# Shaping a minibinder against a Chitinophaga receiver domain

The target is a response regulator receiver domain-containing protein from Chitinophaga, and the sequence here may cover just one domain of it.

Target sequence: MKKTILVIDDSAPIRYLLEAMLSKEYSVVSAADGFLALAWLSNGNSVDCIVTDLQMPNISGWELLDHLSSSVLYRDIPVVVLSGNVETDATELTNKYSNVFAFTRKPFDPVQLMKTVGEIVGRRVAAAV

The site spans two target helices and their neighboring loops. One helix presents F35, L36, L38, A39 and W40, then ends in S42 and N43 before G44. The other carries E63, H67 and S70, with N58 and I59 ahead of it and a loop of S71, V72, L73 and Y74 after it.

Starting binder: MSAYELFSKVPTEELIFDYRFFSRQVKRFKGTAPEAVKMSEKVLKVLKILLEERGINVKDIEQ

Here is the predicted structure of the unmutated complex.
């Protein structure tokens, strides 16, 4: 029983890394920008968690968060933010967007990110069966 | 689920916002984001149907 994670980042190497890492436990869908991500979701697709960058060209992660948090369709999807911008304040994000459950700085620790996602989707490290 | 089923539960005010949003993005990114534009055009068709069912002509809300 696999949960689905939507990964949004304009960096192809980052998307590849996140896909390879998260696919060990999750179904992963990736998008190069927030526009593609929103269009994909709005075609009737669903996800259990979104991992997104903030600093993206075109539709930024901030514009994406505004749309997700205000939507009756998407405001309950938990979001993990990845940011390379040292000025971004995690408290500001979580105060403004109740759907942002975690903030991770780039460069990020893959082990810690997996733990964070697991806690958010209600999945701890799975016990061997 | 279908996009129609998904958006059928959305309040009219939000459907209007979404129609304007996707219309604007299609114009902005035509030629530079063809996959997202194609998907957005599918969404716009559904939103148009739903808005018309609610008595709203999309030509009146296009920006």

The binder has 63 residues in three helices. Each design makes one or more swaps in the incumbent, the best binder so far. Every structure and every effect on binding described here is computed rather than measured.

## The N-terminus and the start of helix 2

Design 1 // S2→N // probably a neutral change in predicted binding. Binder S2 sits in the opening loop and only grazes target G44. Asparagine brushes target N43 as well, but a light touch from another small polar residue seems to add little. The starting binder remains the incumbent.

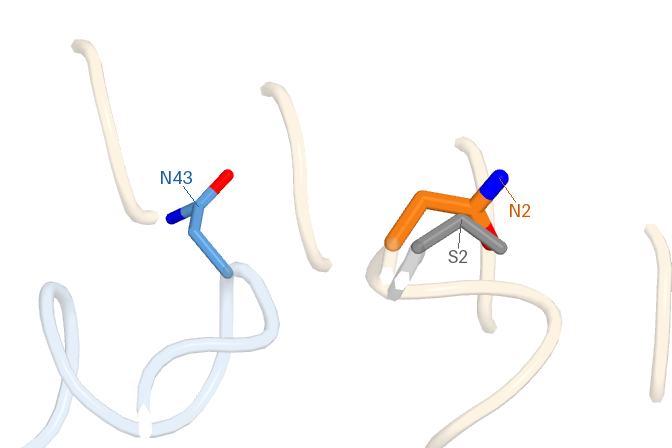
The S2→N swap beside target N43, with the old side chain in gray, the new one in orange and the target in blue. The close-ups each come from a single predicted structure, whose polar contacts are dashed; the discussion ignores those that don't recur across predictions.

Here is the call for design 2, E14→L: predicted binding is down. Binder E14, on helix 2, lies against target S71 and V72, hydrogen bonding to the serine and to the valine's backbone. Leucine keeps only the packing against V72, and binder P11 loses its contact with that residue. The likely cost is the hydrogen bonds, which a hydrocarbon side chain cannot make. E14 stays.

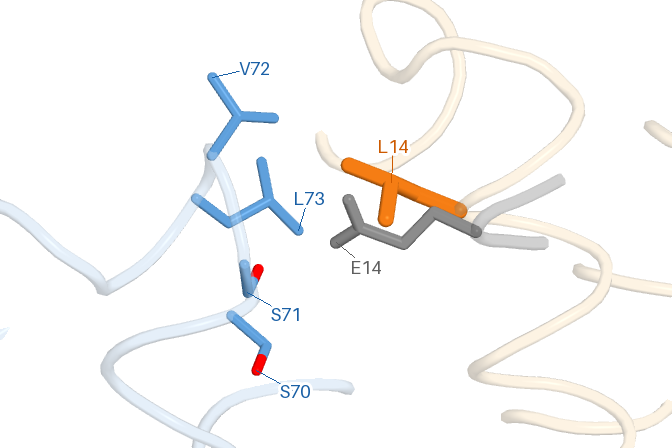
The E14→L swap with target S70, S71, V72 and L73.

## Around target F35, and the N-terminal edge

In design 3, A36→M, placed in the incumbent, shifts predicted binding sharply for the worse. Binder A36, on helix 3, rests against target F35 and L36. With methionine there, the binder has no reliable modelled placement, so there are no new contacts to read. Alanine plausibly lets the helix approach so closely that a longer side chain has no room. A36 stays.

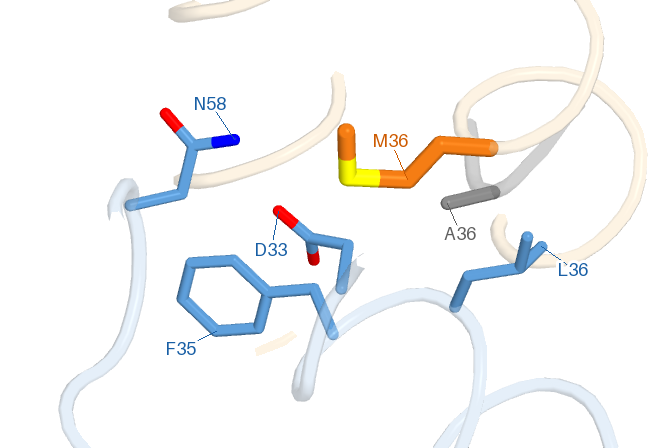
The A36→M swap with target D33, F35, L36 and N58.

Design 4 // A33→L // probably a better binder, by prediction. In the loop before helix 3, binder A33 touches target F35. Leucine lies against target N58 instead, and binder V37 also gives up its contact with F35. The larger side chain may fill this edge of the interface better, though the exchange of contacts does not fully explain the gain. L33 joins the incumbent.

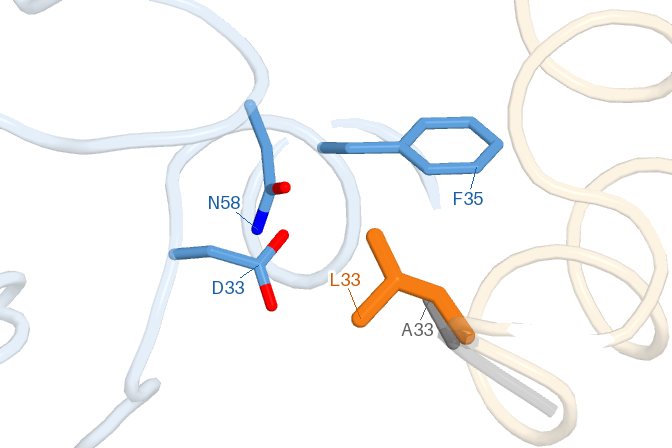
The A33→L swap with target D33, F35 and N58.

The call for design 5, S2→N on the incumbent that now carries L33: predicted binding is flat. As before, serine skims target G44, while asparagine skims both N43 and G44. Neither appears to engage the target enough to matter, and S2 stays.

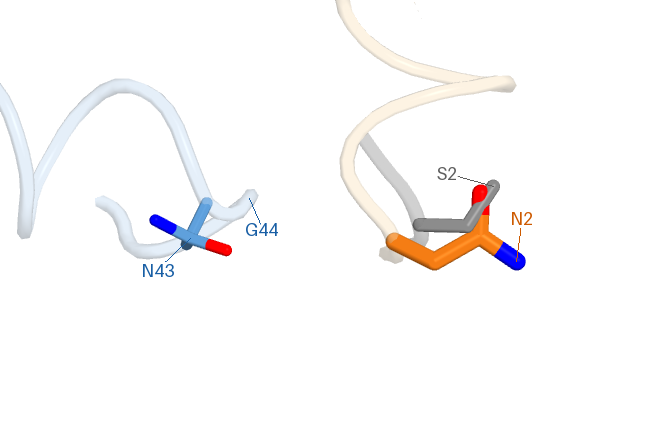
The S2→N swap with target N43 and G44.

In design 6, F17→L/L33→P/A36→L shifts modelled binding very unfavorably. In the incumbent, binder F17 meets target H67, L33 meets target N58, and A36 meets target F35 and L36. The variant yields no trustworthy complex. Crowding at binder position 36 would fit design 3, but proline also constrains the loop and position 17 loses its ring, so no single swap can take the blame. All three are dropped.

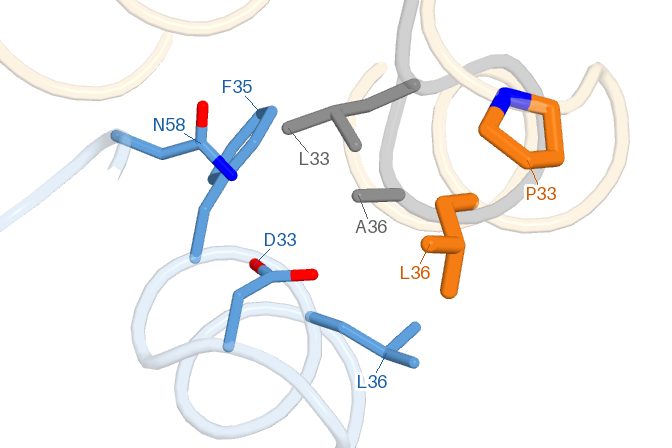
The A36→L and L33→P swaps, laid onto the earlier design's pose, with target D33, F35, L36 and N58.

## Polar contacts along helix 2

Design 7 // D18→H // probably a better binder in the model. Binder D18 hydrogen bonds to target H67. Histidine keeps that bond, adds one to target S71, and settles against target H67 and Y74. Its ring offers both polar atoms and a flat face, which may suit this partly polar, partly aromatic patch.

Elsewhere, binder L6, F17 and V43 pick up target G44, S70 and N43, respectively, while binder P11 leaves target V72. H18 is carried forward.

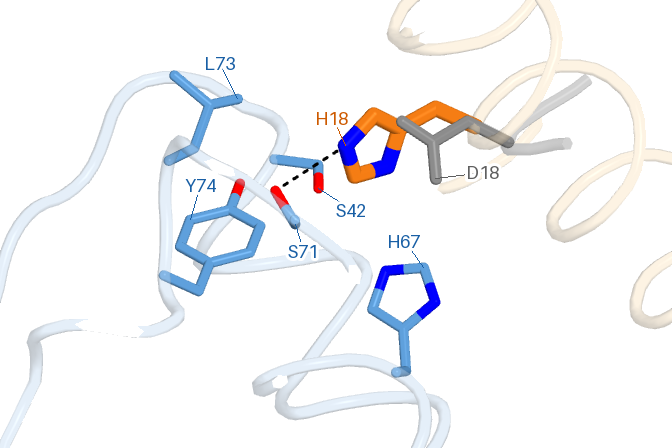
The D18→H swap with target S42, H67, S71, L73 and Y74.

Here is the call for design 8, R28→M: predicted binding is far down. Binder R28 forms a salt bridge with target E63 and a hydrogen bond to the backbone of target N58. Methionine finds no lasting contact, and binder F29 slips off target I59. Methionine is long but uncharged, which suggests that reach alone is not enough beside the acidic E63. R28 stays.

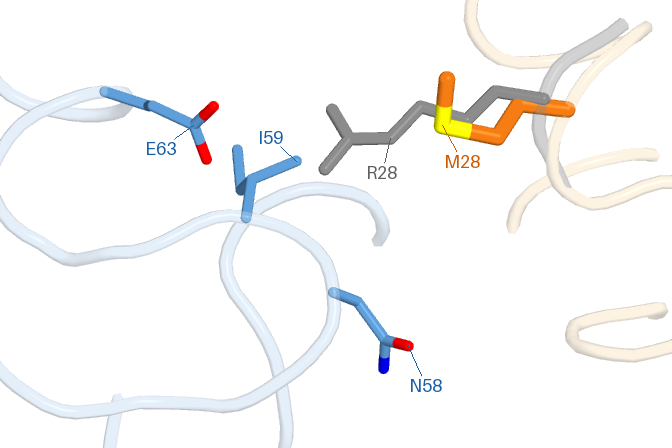
The R28→M swap with target N58, I59 and E63.

## Helices 1 and 2 across the site

In design 9, M1→D/V10→W/R28→A gives a large unfavorable shift in computed binding. Binder M1 touches target G44 and shares a backbone hydrogen bond with it, and aspartate keeps neither contact. Tryptophan at binder position 10 covers target V72 and L73, as valine does. Alanine at 28 loses the links to target N58 and E63, and binder E14 stops packing against target S71. Design 8 makes the loss of arginine a reasonable suspect, but the swaps are not separated here. None is kept.

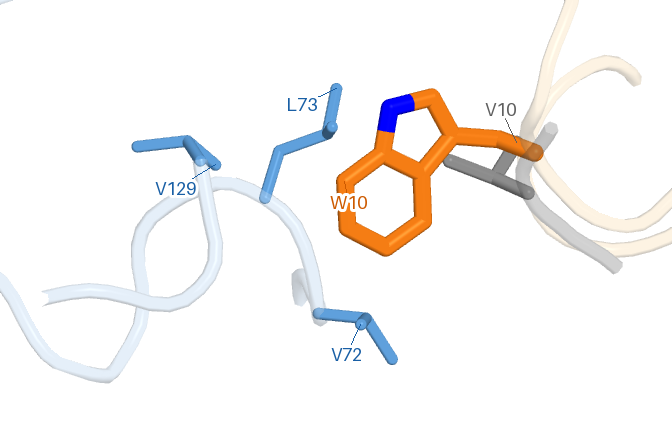
The V10→W swap with target V72, L73 and V129.

Design 10 // L6→K/E14→K/F21→N // predicted to be a far worse binder. Binder L6 normally nestles against target S42, G44 and L73, E14 bonds to target S71 and V72, and F21 covers target L38 and H67. The variant cannot be placed with confidence. It makes two hydrophobic contact residues polar and reverses the charge of a hydrogen bond acceptor, any of which could hurt. The incumbent stands.

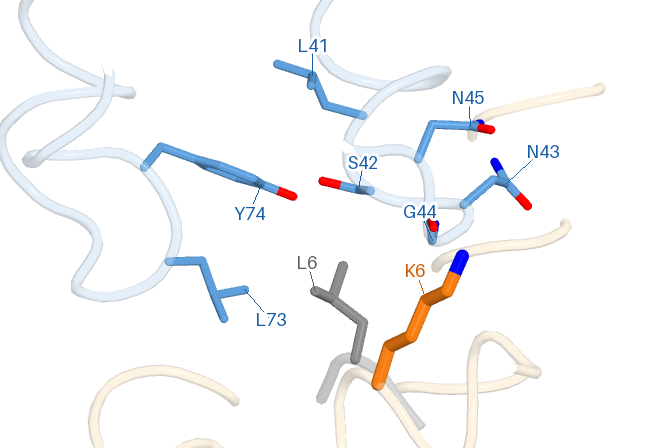
The L6→K swap, laid onto the earlier design's pose, with target residues including S42, G44 and L73.

The call for design 11, E14→Y/F21→D/F22→L: expected binding is steeply down. Again no dependable complex emerges. The swaps remove the carboxylate facing target S71 and V72, put a charge beside target L38, and take away the ring with which binder F22 spans target F35, L38, A39 and S42. Disruption of helix 2's binding face is the likely cause, with each swap's share unknown. All are discarded.

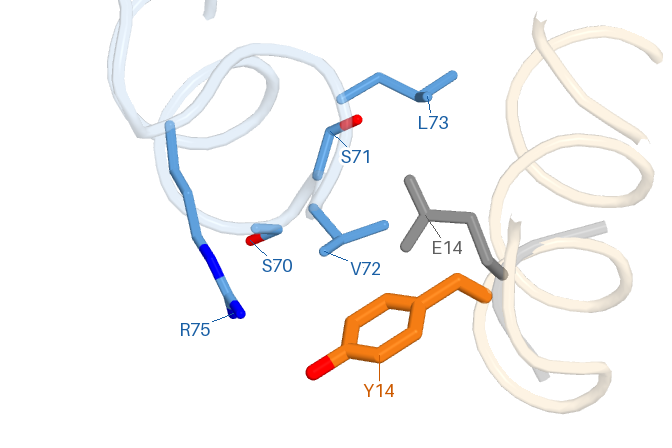
The E14→Y swap with target S70, S71, V72, L73 and R75.

In design 12, F7→Q, placed in the incumbent, moves predicted binding strongly for the worse. Binder F7, on helix 1, presses against target S42 and L73, whereas glutamine holds no stable contact. Binder M1, A3 and L6 also lose their packing against target G44, N43 and S42, respectively. The hydrophobic ring appears to seat this whole end of the binder. F7 stays.

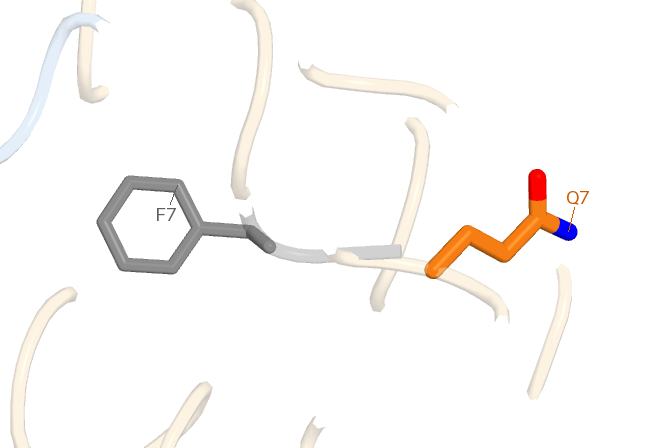
The F7→Q swap, with the old binder laid onto the new pose.

## Helix 3 and the periphery

Design 13 // M39→L // probably a neutral change, as computed. Binder M39, on helix 3, touches target L36, A39 and W40. Leucine keeps the latter two, along with the backbone hydrogen bond to target N43, while binder F29 loses target I59. A shorter hydrophobic side chain seems adequate here, but the incumbent keeps M39.

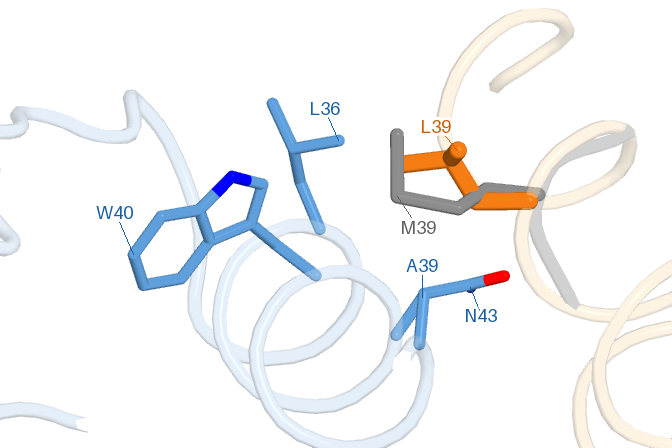
The M39→L swap with target L36, A39, W40 and N43.

Here is the call for design 14, M1→R: modelled binding is flat. Arginine still lies against target G44 but lacks the backbone hydrogen bond that methionine makes to it. That bond, at the very tip of the binder, probably contributes little. M1 stays.

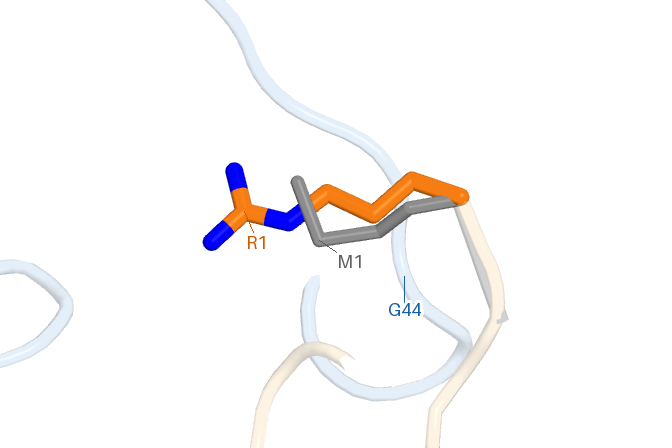
The M1→R swap beside target G44.

In design 15, P11→S/Y19→W/M39→L favorably shifts predicted binding to the target. Binder positions 11, in a loop, and 19, on helix 2, have no persistent target contact before or after. Leucine at 39 behaves as in design 13, and binder V10 loses touch with target V72.

The contacts do not explain the gain. Since M39→L alone is about neutral, the benefit presumably involves one or both other swaps, perhaps through the binder's own shape. All three enter the incumbent.

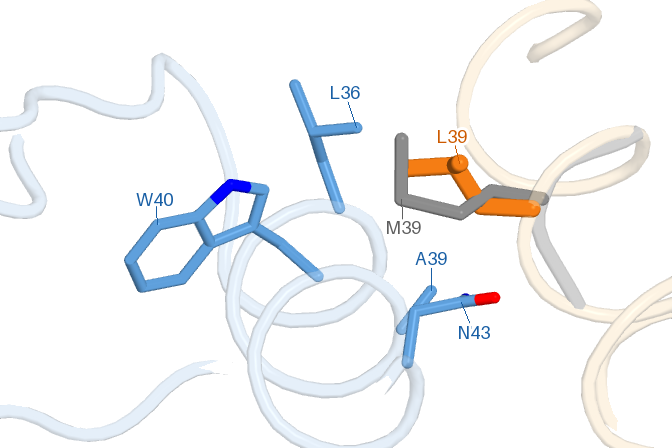
The M39→L swap of design 15 with target L36, A39, W40 and N43.

## Helix 2 opposite target H67 and E63

Design 16 // F17→T // probably a worse binder, by prediction. Binder F17 lies across target H67 and S70, and threonine makes no consistent contact. Binder H18 loses target Y74 and binder F29 loses target I59, although binder V10 regains target V72. Threonine is probably too short to replace the ring, and its branched shape is less suited to a helix. F17 stays.

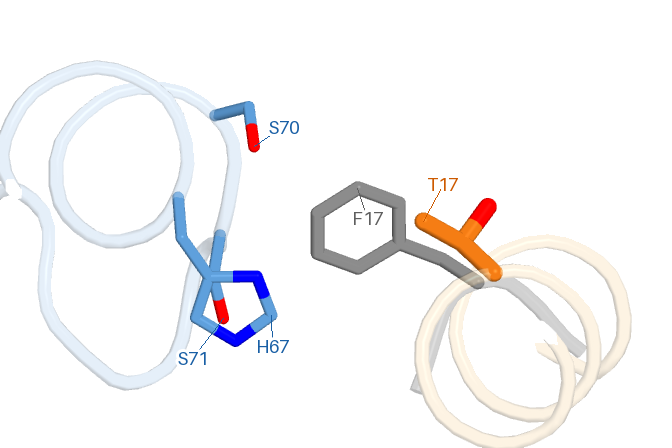
The F17→T swap with target H67, S70 and S71.

The call for design 17, R28→K: predicted binding is about flat. Lysine only brushes target N58, without arginine's hydrogen bond there or its salt bridge to target E63. Binder F29 again loses target I59. Methionine gives up the same contacts in design 8 and fares far worse, so the positive charge may matter more than those particular bonds. The incumbent keeps R28.

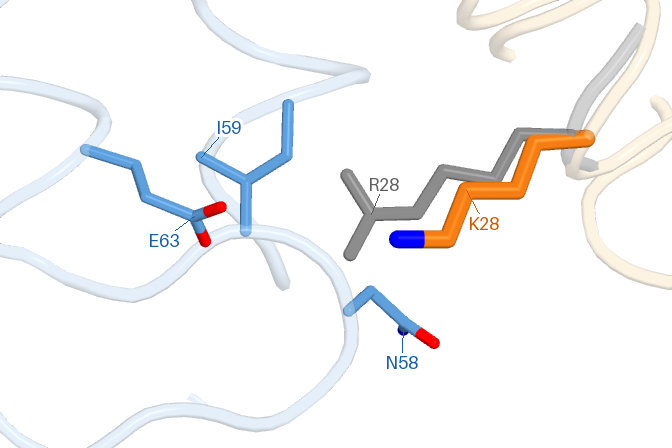
The R28→K swap with target N58, I59 and E63.

## The whole interface

The best binder overall is design 15, which carries A33→L/D18→H/P11→S/Y19→W/M39→L. Its predicted binding is far better than that of the starting binder, and its interface is modelled with confidence.

Final binder: MSAYELFSKVSTEELIFHWRFFSRQVKRFKGTLPEAVKLSEKVLKVLKILLEERGINVKDIEQ

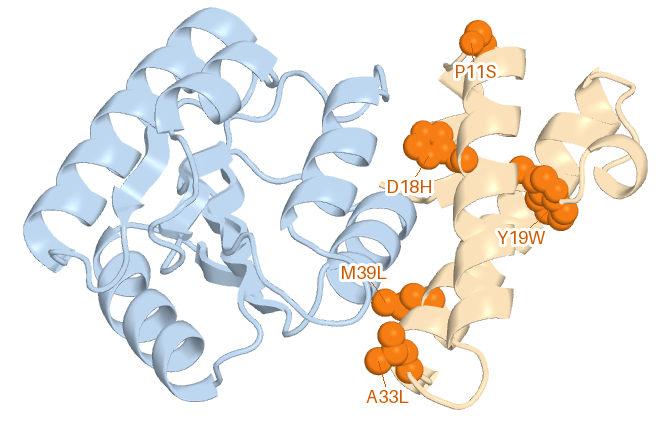
The final complex, with the target in pale blue, the binder in pale orange and the side chains that differ from the start as orange spheres.

The predictions favor aromatic anchors at binder position 7, against target S42 and L73, and at position 17, against target H67 and S70. Binder L6, F21 and F22 extend the hydrophobic face, though they are tested only in combined swaps. Near target F35, the predictions favor a small alanine at binder position 36, while loop position 33 does better with leucine reaching target N58. Either methionine or leucine serves at binder position 39.

Among the binder's polar residues, the favored choices are glutamate at 14 for hydrogen bonds to target S71 and V72, histidine at 18 beside target S71 and Y74, and arginine or lysine at 28 near target E63. S2→N and M1→R make little computed difference. The changes the predictions disfavor are adding bulk at 36, replacing the rings at 7 or 17 with smaller polar side chains, removing the hydrogen bonding group at 14, and neutralizing the charge at 28.